Side-chain swaps in a nanobody designed against RraB

The target is the ribonuclease E inhibitor RraB from Pseudoalteromonas.

Target sequence: MMEEFPNDDDGRTLKELAQYGIKTGSKIDIEFYCYAKDLTTAKSICDEKFVSDNYETDIFENEEADSSLESISVYFKKNVILNYENVINEQLELNRILSEFGTKCDGWGALIDSPNS

Starting nanobody, numbered sequentially rather than by an antibody scheme: QVQLQESGGGLVQPGGSLRLSCTASESLSVFDYMGWYRQISGKERELVARIWIYYVRSDYSDSVKGRFTITRDNTKNTVYLQMNSLKRGDTAVYYCNAKYADPSRSDSIWGQGTQVTVSS

Predicted complex (target, then binder):
């Protein structure tokens, strides 16, 4: 039914992707994300050379929050061979860069075609 | 207009668990994301957790990461928030929220809120 995955957030994400038919070993676009303290920081992260060379980026401003905390997200899209090691290594590389901006990768995900339609 | 119906709030001791549910009046596929916000008395409303409907991806605030889990059941048009290891600081009104996937529909949709009280 499903592959054996580590019992952590990354393993759970891989397990759920498998339930939507996206198996390890597939080459897919995945998106990592972080929170940025303000829009200037978010734009600076996107302009950082390692980031711009390796990822397609986007900025999301959450207008529903009354508070500025976690109101700005930066997304980092990259085509990868999907497996646990690759997702961990990408997050480690991103975190080295993001630490210079006072933030960290908070997770990742992948697009699915249809949520059980 | 889509309606959101919340349930599952209540009174619990520190260290306890609660599961909130939010059922939409139509398919979750009409939304870009759904999530939970909370308003602690005297403070501004803050994000708790968000699930992106067309992705496998969930976002959490730092204050709940590792303790709360957002999940969904697409066949029941329902999103859940499993809250474990509850602390007195989690006492708040919790609101279900949804945002339409169609960019021409800018309105956010909110539930009426459900009270969670963590007290001994």
């Amino acid at each position: 039914m499903m592959e054996e995955f580590p019992n952590d957030d990354d393993g759970r994400t891989l397990k759920e992707l498998a339930q939507y038919g996206i198996k390890t070993g597939s080459k897919i676009d995945i998106e990592f994300y972080c929170y940025a303290k303000d829009l200037t920081t978010a734009k600076s992260i996107c302009d950082e050379k390692f980031v711009s060379d390796n990822y397609e980026t986007d900025i999301f401003e959450n207008e529903e929050a009354d508070s500025s905390l976690e109101s700005i997200s930066v997304y980092f899209k990259k085509n990868v061979i999907l497996n646990y090691e690759n997702v961990i290594n990408e997050q480690l590389e991103l975190n080295r860069i993001l630490s210079e901006f006072g933030t960290k990768c908070d997770g990742w995900g992948a697009l699915i075609d249809s949520p059980n339609s | 207009q889509v309606q959101l119906q919340e349930s599952g709030g209540g009174l619990v001791q520190p260290g306890g668990s609660l599961r909130l549910s939010c059922t939409a009046s139509e398919s979750l596929s009409v939304f870009d994301y759904m999530g939970w916000y909370r308003q602690i008395s005297g403070k501004e409303r803050e994000l708790v957790a968000r699930i992106w409907i067309y992705y496998v991806r969930s976002d959490y605030s730092d204050s709940v990461k590792g303790r709360f889990t957002i999940t969904r059941d697409n066949t029941k048009n329902t999103v859940y928030l499993q809250m474990n290891s509850l602390k007195r600081g989690d006492t708040a009104v919790y609101y279900c929220n949804a945002k339409y996937a169609d960019p021409s529909r800018s309105d956010s949709i909110w539930g009426q809120g459900t009270q969670v009280t963590v007290s001994s």

All structures and changes in binding described here are computational predictions, not experimental observations.

The first mutant carries Arg50Tyr in the binder's CDR2 and is predicted to weaken binding greatly. Arg50 only grazes the target's Tyr35, Phe60, Asn62, Ser73 and Tyr75, yet with tyrosine the nanobody cannot be placed reliably. Such light contacts do not explain the loss, although a rigid ring may fit poorly where a flexible chain lay. The starting sequence remains the working design, the one on which the next mutant is built.

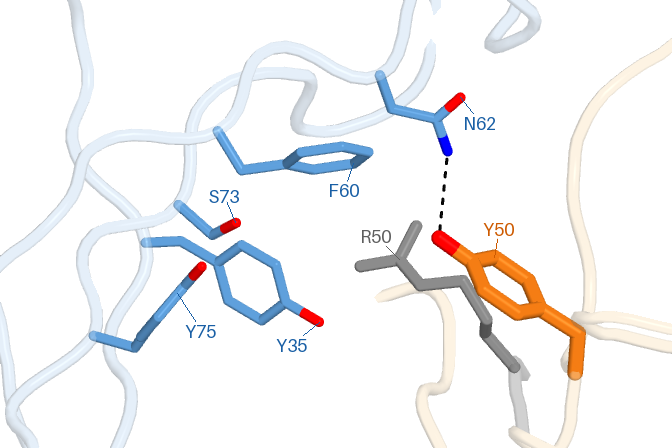
Arg50Tyr, with the old side chain in gray, the new one in orange, and target Tyr35, Phe60, Asn62, Ser73 and Tyr75 in blue. Here and below, any dashes link polar atoms that lie close in one sampled model; the text follows the consensus of the predictions, so the two can differ.

With Ser58Asp, also in CDR2, predicted affinity falls. The serine hydrogen-bonds through its backbone to target Tyr33, whereas the mutant has no dependable binding geometry. Aspartate could in principle make the same backbone bond, so its charge or shape is the likelier cause.

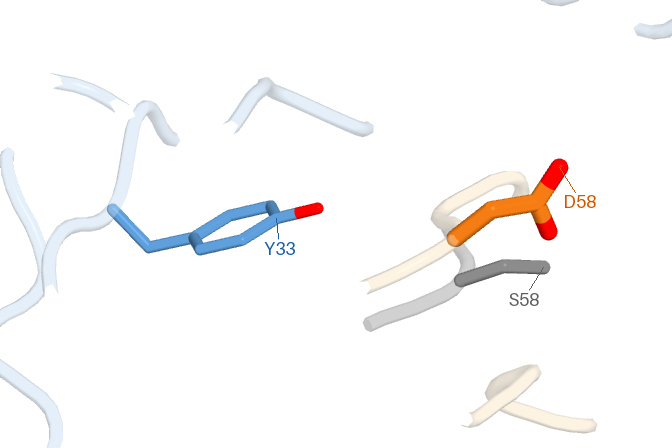
Ser58Asp beside target Tyr33.

The neighbouring swap Arg57Leu is predicted to strengthen binding. Arginine forms a salt bridge with target Glu31 and lies against the target's Tyr33, Tyr75 and Gly109. Leucine gives up the bridge, keeps the other contacts and adds target Trp108, which suggests that this aromatic patch suits a nonpolar side chain. Elsewhere, binder Tyr55 gains a hydrogen bond to the freed Glu31, and binder Glu44 and Arg50 settle against target Ser67 and Phe60, respectively. Leu57 enters the working design.

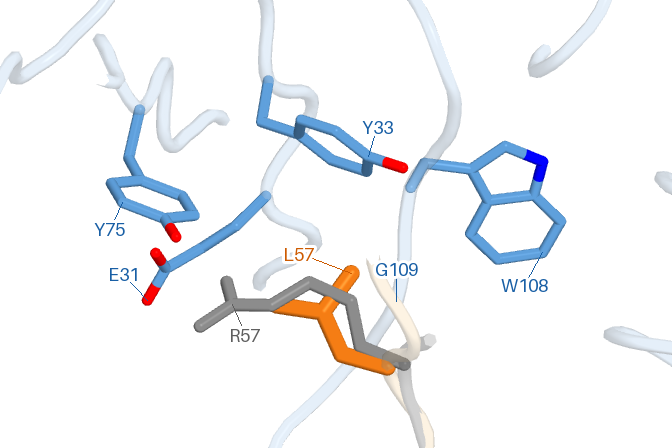
Arg57Leu among target Glu31, Tyr33, Tyr75, Trp108 and Gly109.

Leu57Ile brings a large predicted loss. Leucine's fit against target Tyr33, Tyr75, Trp108 and Gly109 gives way to a complex too uncertain to interpret. The two residues are isomers, so the difference presumably lies in shape, with isoleucine branching closer to the backbone. Leucine stays.

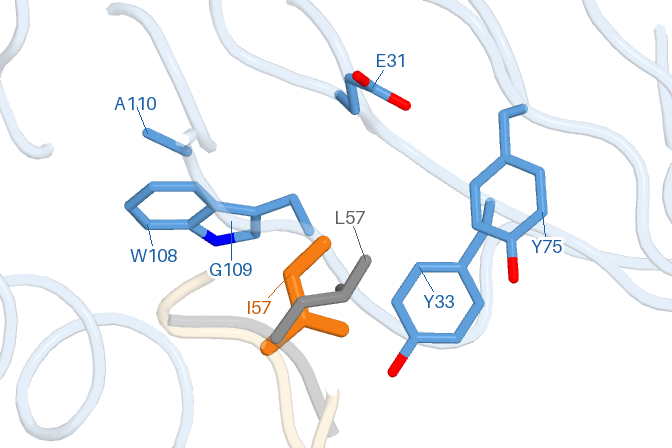
Leu57Ile with target Tyr33, Tyr75, Trp108 and Gly109 nearby.

The CDR2 mutant Val56Ile is far less likely to bind, by the model. Valine rests against Glu16, Leu17 and Tyr20 on a target helix while its backbone hydrogen-bonds to that of Ala110 on a target strand. No trustworthy arrangement emerges for isoleucine, perhaps because the space between helix and strand cannot take another carbon.

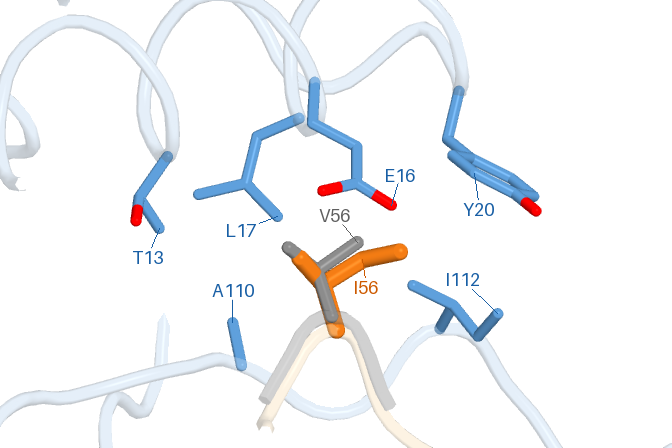
Val56Ile near target Thr13, Glu16, Leu17, Tyr20 and Ala110.

In the binder's CDR1, Tyr33Trp is predicted to diminish binding. The tyrosine contacts target Phe60, but the tryptophan leans on target Glu64 instead. The binder's framework also loses the contacts of Glu44 with target Ser67 and the backbone bond of Arg45 with target Asp66. The larger ring may disturb how this target loop meets the framework, and the swap is dropped.

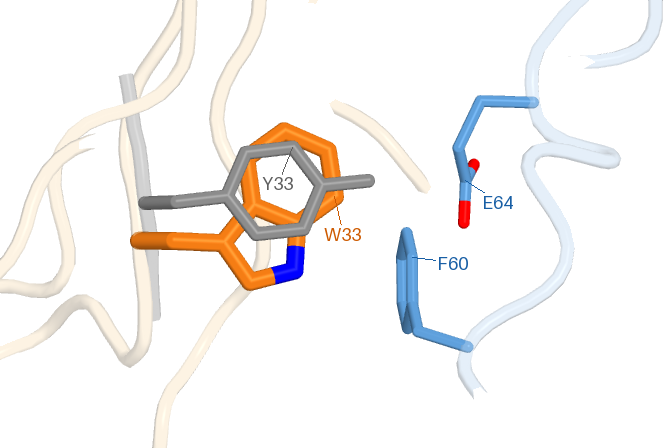
Binder Tyr33Trp with target Phe60 and Glu64.

Tyr54Gln, in CDR2, makes predicted affinity fall steeply. Tyr54 pairs its backbone with that of target Ile112 and lies against target Pro115, while the glutamine mutant cannot be positioned with any certainty. Aromatic rings often stack well on proline, and a narrow polar chain is probably a poor substitute.

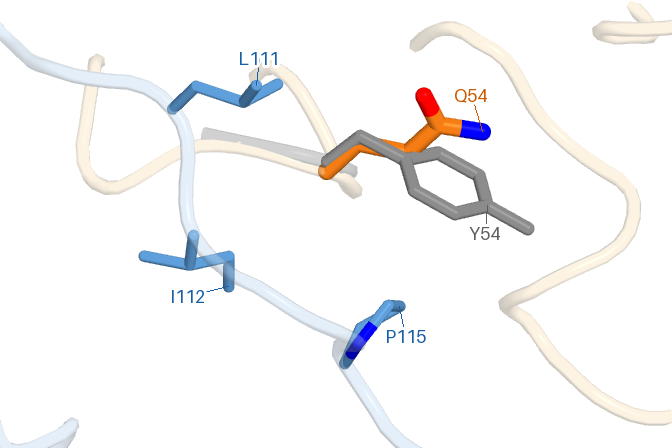
Tyr54Gln laid onto the earlier design's pose, with target Leu111, Ile112 and Pro115.

One residue along, Tyr55Arg is predicted to weaken binding severely. The tyrosine hydrogen-bonds to target Glu31 and sits against it and the target's Ala110 and Leu111. Arginine might seem a natural partner for glutamate, but it yields no well-defined complex, suggesting that opposite charge cannot replace the tyrosine's fit.

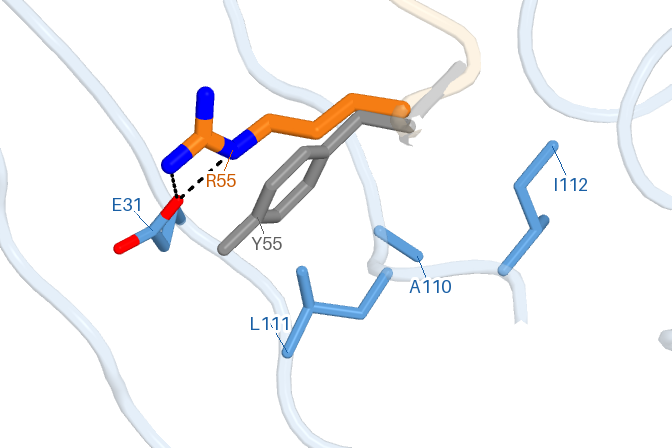
Tyr55Arg next to target Glu31, Ala110, Leu111 and Ile112.

At the same position, Tyr55Ser gives a predicted loss. Serine makes no lasting contact with the target, and the nanobody binds in a different orientation. Its hydroxyl is probably held too close to the backbone to reach target Glu31, and there is no ring to cover Ala110 and Leu111. The working design keeps Tyr55.

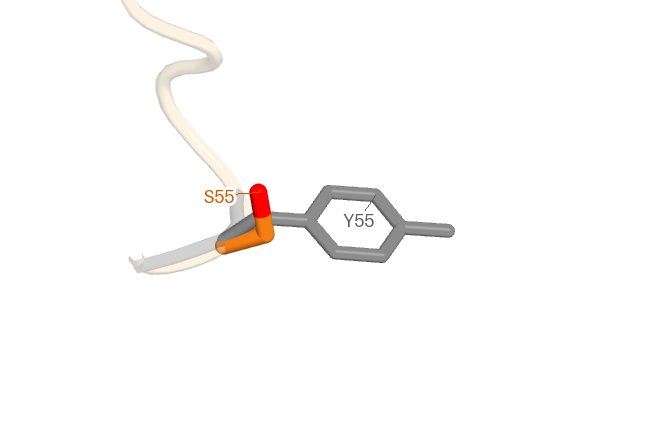
Tyr55Ser with the old binder laid onto the new pose, where no target residue is close enough to be drawn.

Tyr54Trp is predicted to boost binding. Like tyrosine, tryptophan makes the backbone bond to target Ile112 and rests on target Pro115. The unchanged contacts do not account for the gain, though a broader ring may cover the proline better, a reading consistent with the loss for glutamine. Trp54 is carried forward alongside Leu57.

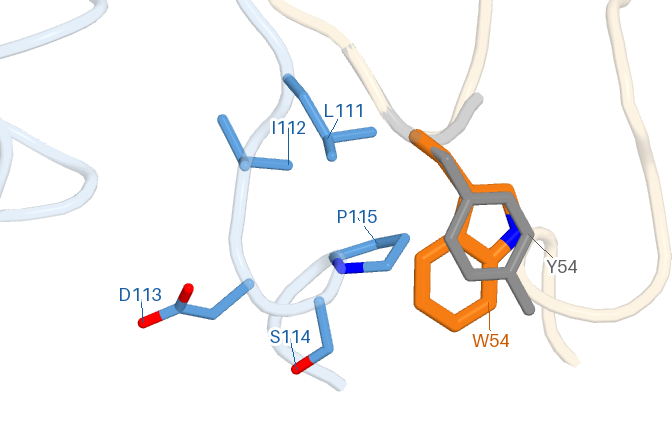
Tyr54Trp along the target stretch from Leu111 to Pro115.

With Ser58Trp, predicted affinity falls. Tryptophan keeps the backbone bond to target Tyr33 and reaches Arg12 and Glu16 on the target helix, while binder Val56 gains target Thr13. Binder Asp59, however, moves its hydrogen bond from target Tyr75 to Tyr35, binder Trp52 parts from Tyr75, and binder Arg45 loses its backbone bond to target Asp66. The bulky ring seems to make its new contacts at the expense of existing ones, and it is not kept.

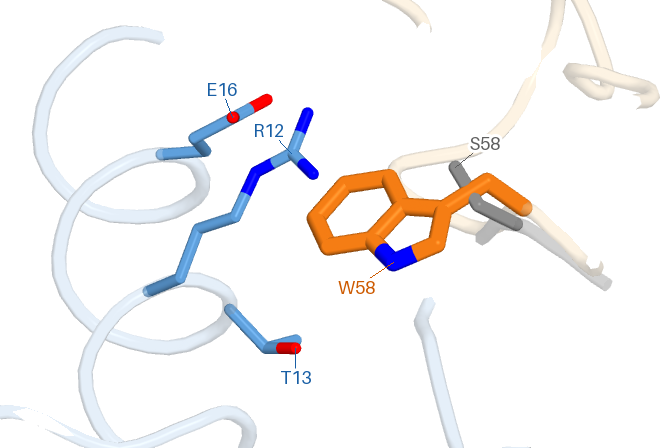
Ser58Trp facing target Arg12, Thr13 and Glu16.

The Tyr55Phe mutant shows a large predicted loss. It lacks only the hydroxyl, yet the tyrosine's contacts with target Glu31, Ala110 and Leu111 are replaced by no reliable placement at all. Together with the arginine and serine mutants, this suggests that the site needs both the ring and a hydrogen-bonding group at its tip.

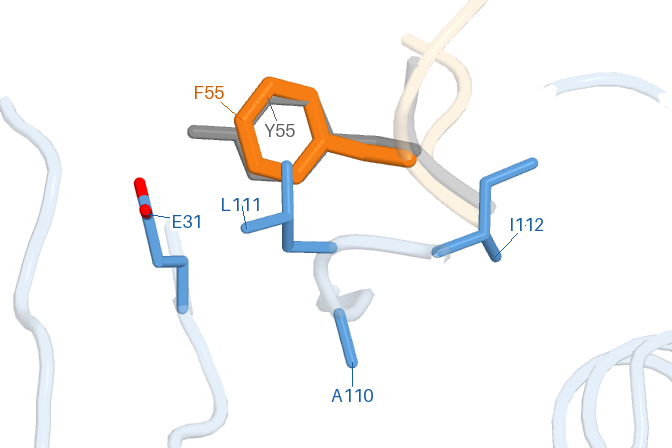
Tyr55Phe laid onto the earlier design's pose, with target Glu31, Ala110, Leu111 and Ile112.

With Ser58Phe, predicted affinity rises. Phenylalanine retains serine's backbone bond to target Tyr33 and adds contact with target Arg12 and Glu16. Binder Trp52 gains a hydrogen bond to target Tyr75, and binder Tyr60 bonds to target Arg12 and, through its backbone, to target Tyr33. The smaller ring apparently reaches the helix without the disruption seen with tryptophan, and the nearness of Glu16 may explain why aspartate fares poorly here. Phe58 joins the working design.

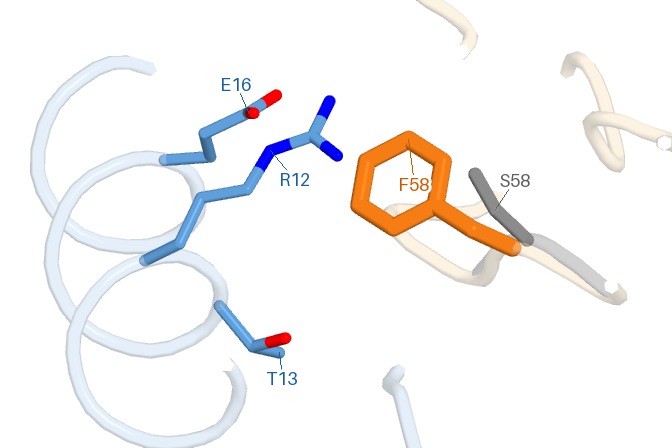
Ser58Phe facing target Arg12, Thr13 and Glu16.

Val56Ala is predicted to diminish binding sharply. In the working design, valine touches target Thr13, Glu16, Leu17 and Tyr20 and bonds to the backbone of Ala110, but with alanine the model settles on no convincing complex. A lone methyl group probably underfills a space that isoleucine overfills.

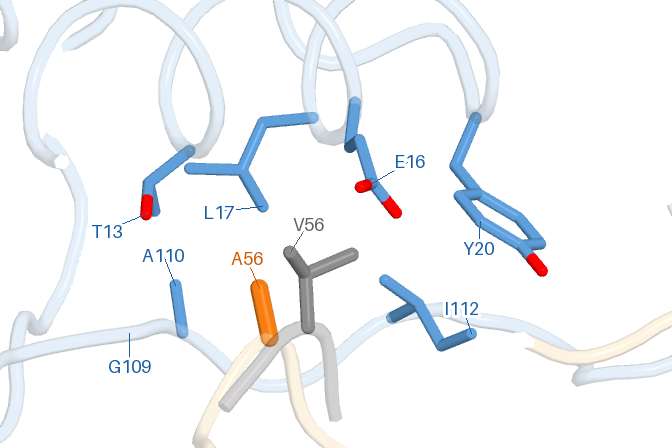
Val56Ala laid onto the earlier design's pose, with target Thr13, Glu16, Leu17, Tyr20 and Ala110.

The CDR2 mutant Asp59Asn is more likely to bind, by the model. Both residues lie against target Tyr33 and hydrogen-bond to target Tyr75. Elsewhere, binder Asn97 gains contact with target Glu64, and binder Tyr55 sits less closely against target Glu31. The local contacts offer no clear explanation, but shedding a negative charge may help against so acidic a target. The working design takes on Asn59.

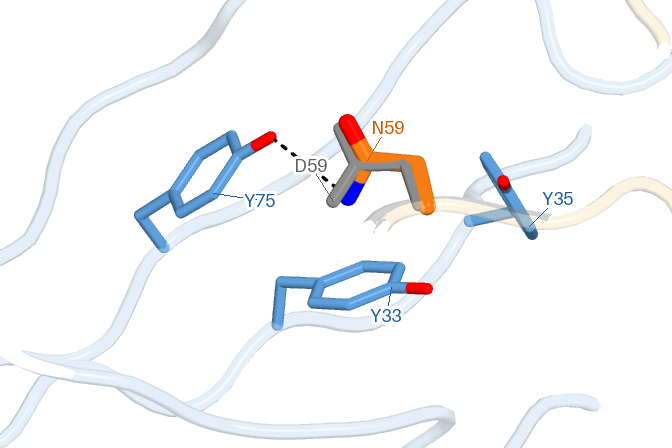
Asp59Asn among target Tyr33, Tyr35 and Tyr75.

Back in the binder's CDR1, Tyr33Asn leaves predicted affinity about the same. The contact with target Phe60 disappears, and asparagine finds no stable partner. In CDR3, Lys99 replaces Asn97 against target Glu64. The binder's Tyr33 thus seems to contribute little, even though a larger ring there is unfavorable. With no predicted gain, the swap is not adopted.

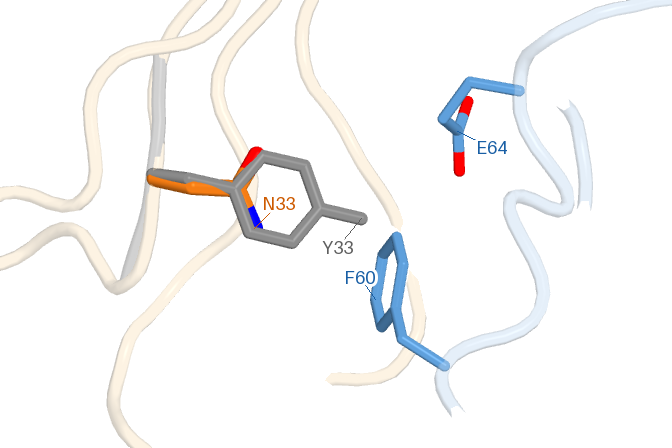
Binder Tyr33Asn with target Phe60 and Glu64.

Leu57Ile, repeated on the present working design, leaves predicted binding essentially unchanged. Isoleucine keeps target Tyr33, Tyr75 and Gly109 but loses Trp108. Binder Asn59 gains a hydrogen bond to target Tyr33, and binder Ser61 meets target Glu70. Meanwhile binder Tyr55 loses its hydrogen bond to target Glu31, and binder Asp62 loses both a salt bridge to target Lys104 and an unfavorable approach to target Asp106. These changes may roughly cancel. The same swap was very costly before Trp54, Phe58 and Asn59 were present, so its effect depends on the background, though none of the three can be singled out. Leucine is retained.

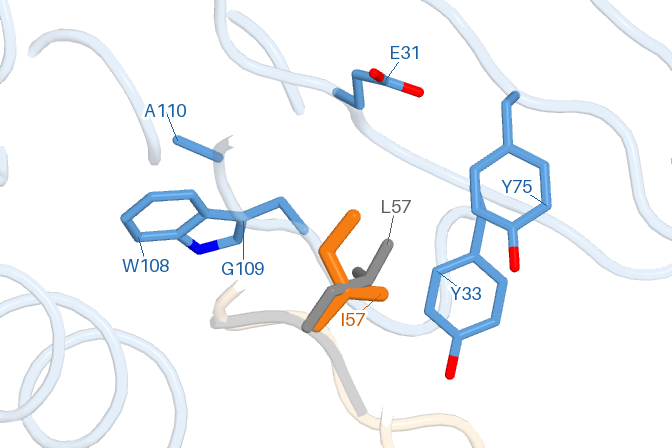
Leu57Ile in the later design, with target Glu31, Tyr33, Tyr75, Trp108 and Gly109.

Val56His is predicted to weaken binding greatly. Histidine keeps the backbone bond to target Ala110 but leaves the helix residues that valine touches. In an altered binding orientation, it hydrogen-bonds to target Glu31 and lies against it and the target's Tyr33, Trp108 and Gly109. The ring is probably too large and polar for valine's site, and its new contacts do not appear to compensate.

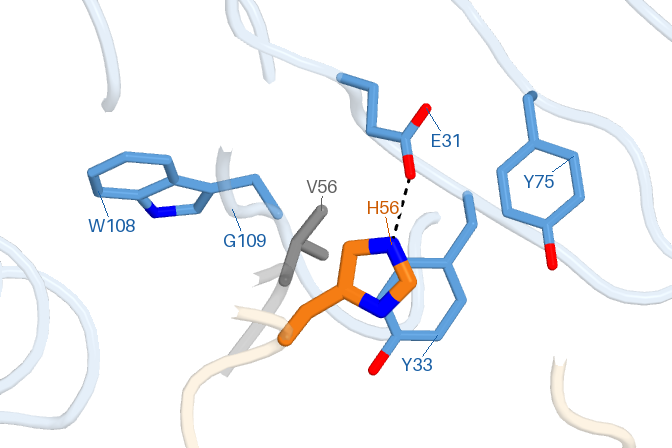
Val56His with the old binder laid onto the new pose, showing target Glu31, Tyr33, Tyr75, Trp108 and Gly109.

The best design overall combines Tyr54Trp, Arg57Leu, Ser58Phe and Asp59Asn, all in CDR2. It shows a large predicted gain over the starting nanobody, and its interface is modelled with confidence.

Final sequence: QVQLQESGGGLVQPGGSLRLSCTASESLSVFDYMGWYRQISGKERELVARIWIWYVLFNYSDSVKGRFTITRDNTKNTVYLQMNSLKRGDTAVYYCNAKYADPSRSDSIWGQGTQVTVSS

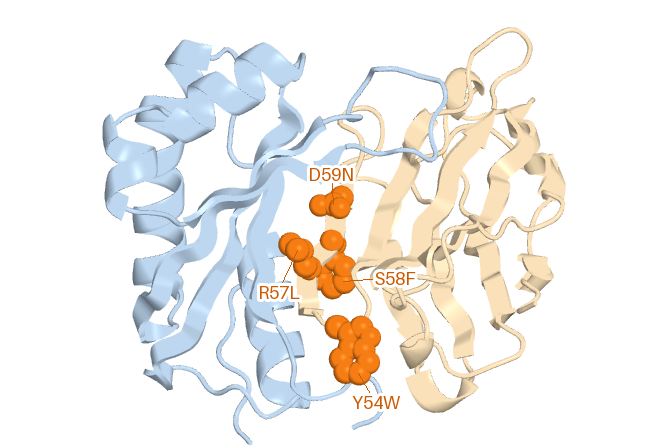
The whole final complex, with the target in pale blue, the binder in pale orange and the side chains that differ from the start as orange spheres.

Against RraB, the predictions favor a binder whose CDR2 pairs its backbone with target Ala110 and Ile112 and presents closely fitted, uncharged side chains from position 54 to 59. They favor a broad aromatic ring at 54 against target Pro115, tyrosine at 55 beside target Glu31, and valine at 56 against the target helix. Leucine at 57 suits the patch formed by target Tyr33, Tyr75 and Trp108, phenylalanine at 58 reaches target Arg12 and Glu16, and a neutral amide at 59 bonds to target Tyr75. In a second contact area, the binder's Tyr37, Glu44, Arg45, Asn97, Ser108 and Trp110 meet the target loop from Asn62 to Ser67, although no swap tests these residues directly.

The predictions disfavor aspartate at binder positions 58 and 59, tryptophan at 33 or 58, glutamine in place of the ring at 54, and every replacement tried for Tyr55 or Val56. Isoleucine at 57 is tolerated in only one of two backgrounds. On this surface, even a swap as conservative as adding one carbon or removing one hydroxyl can bring a large predicted loss.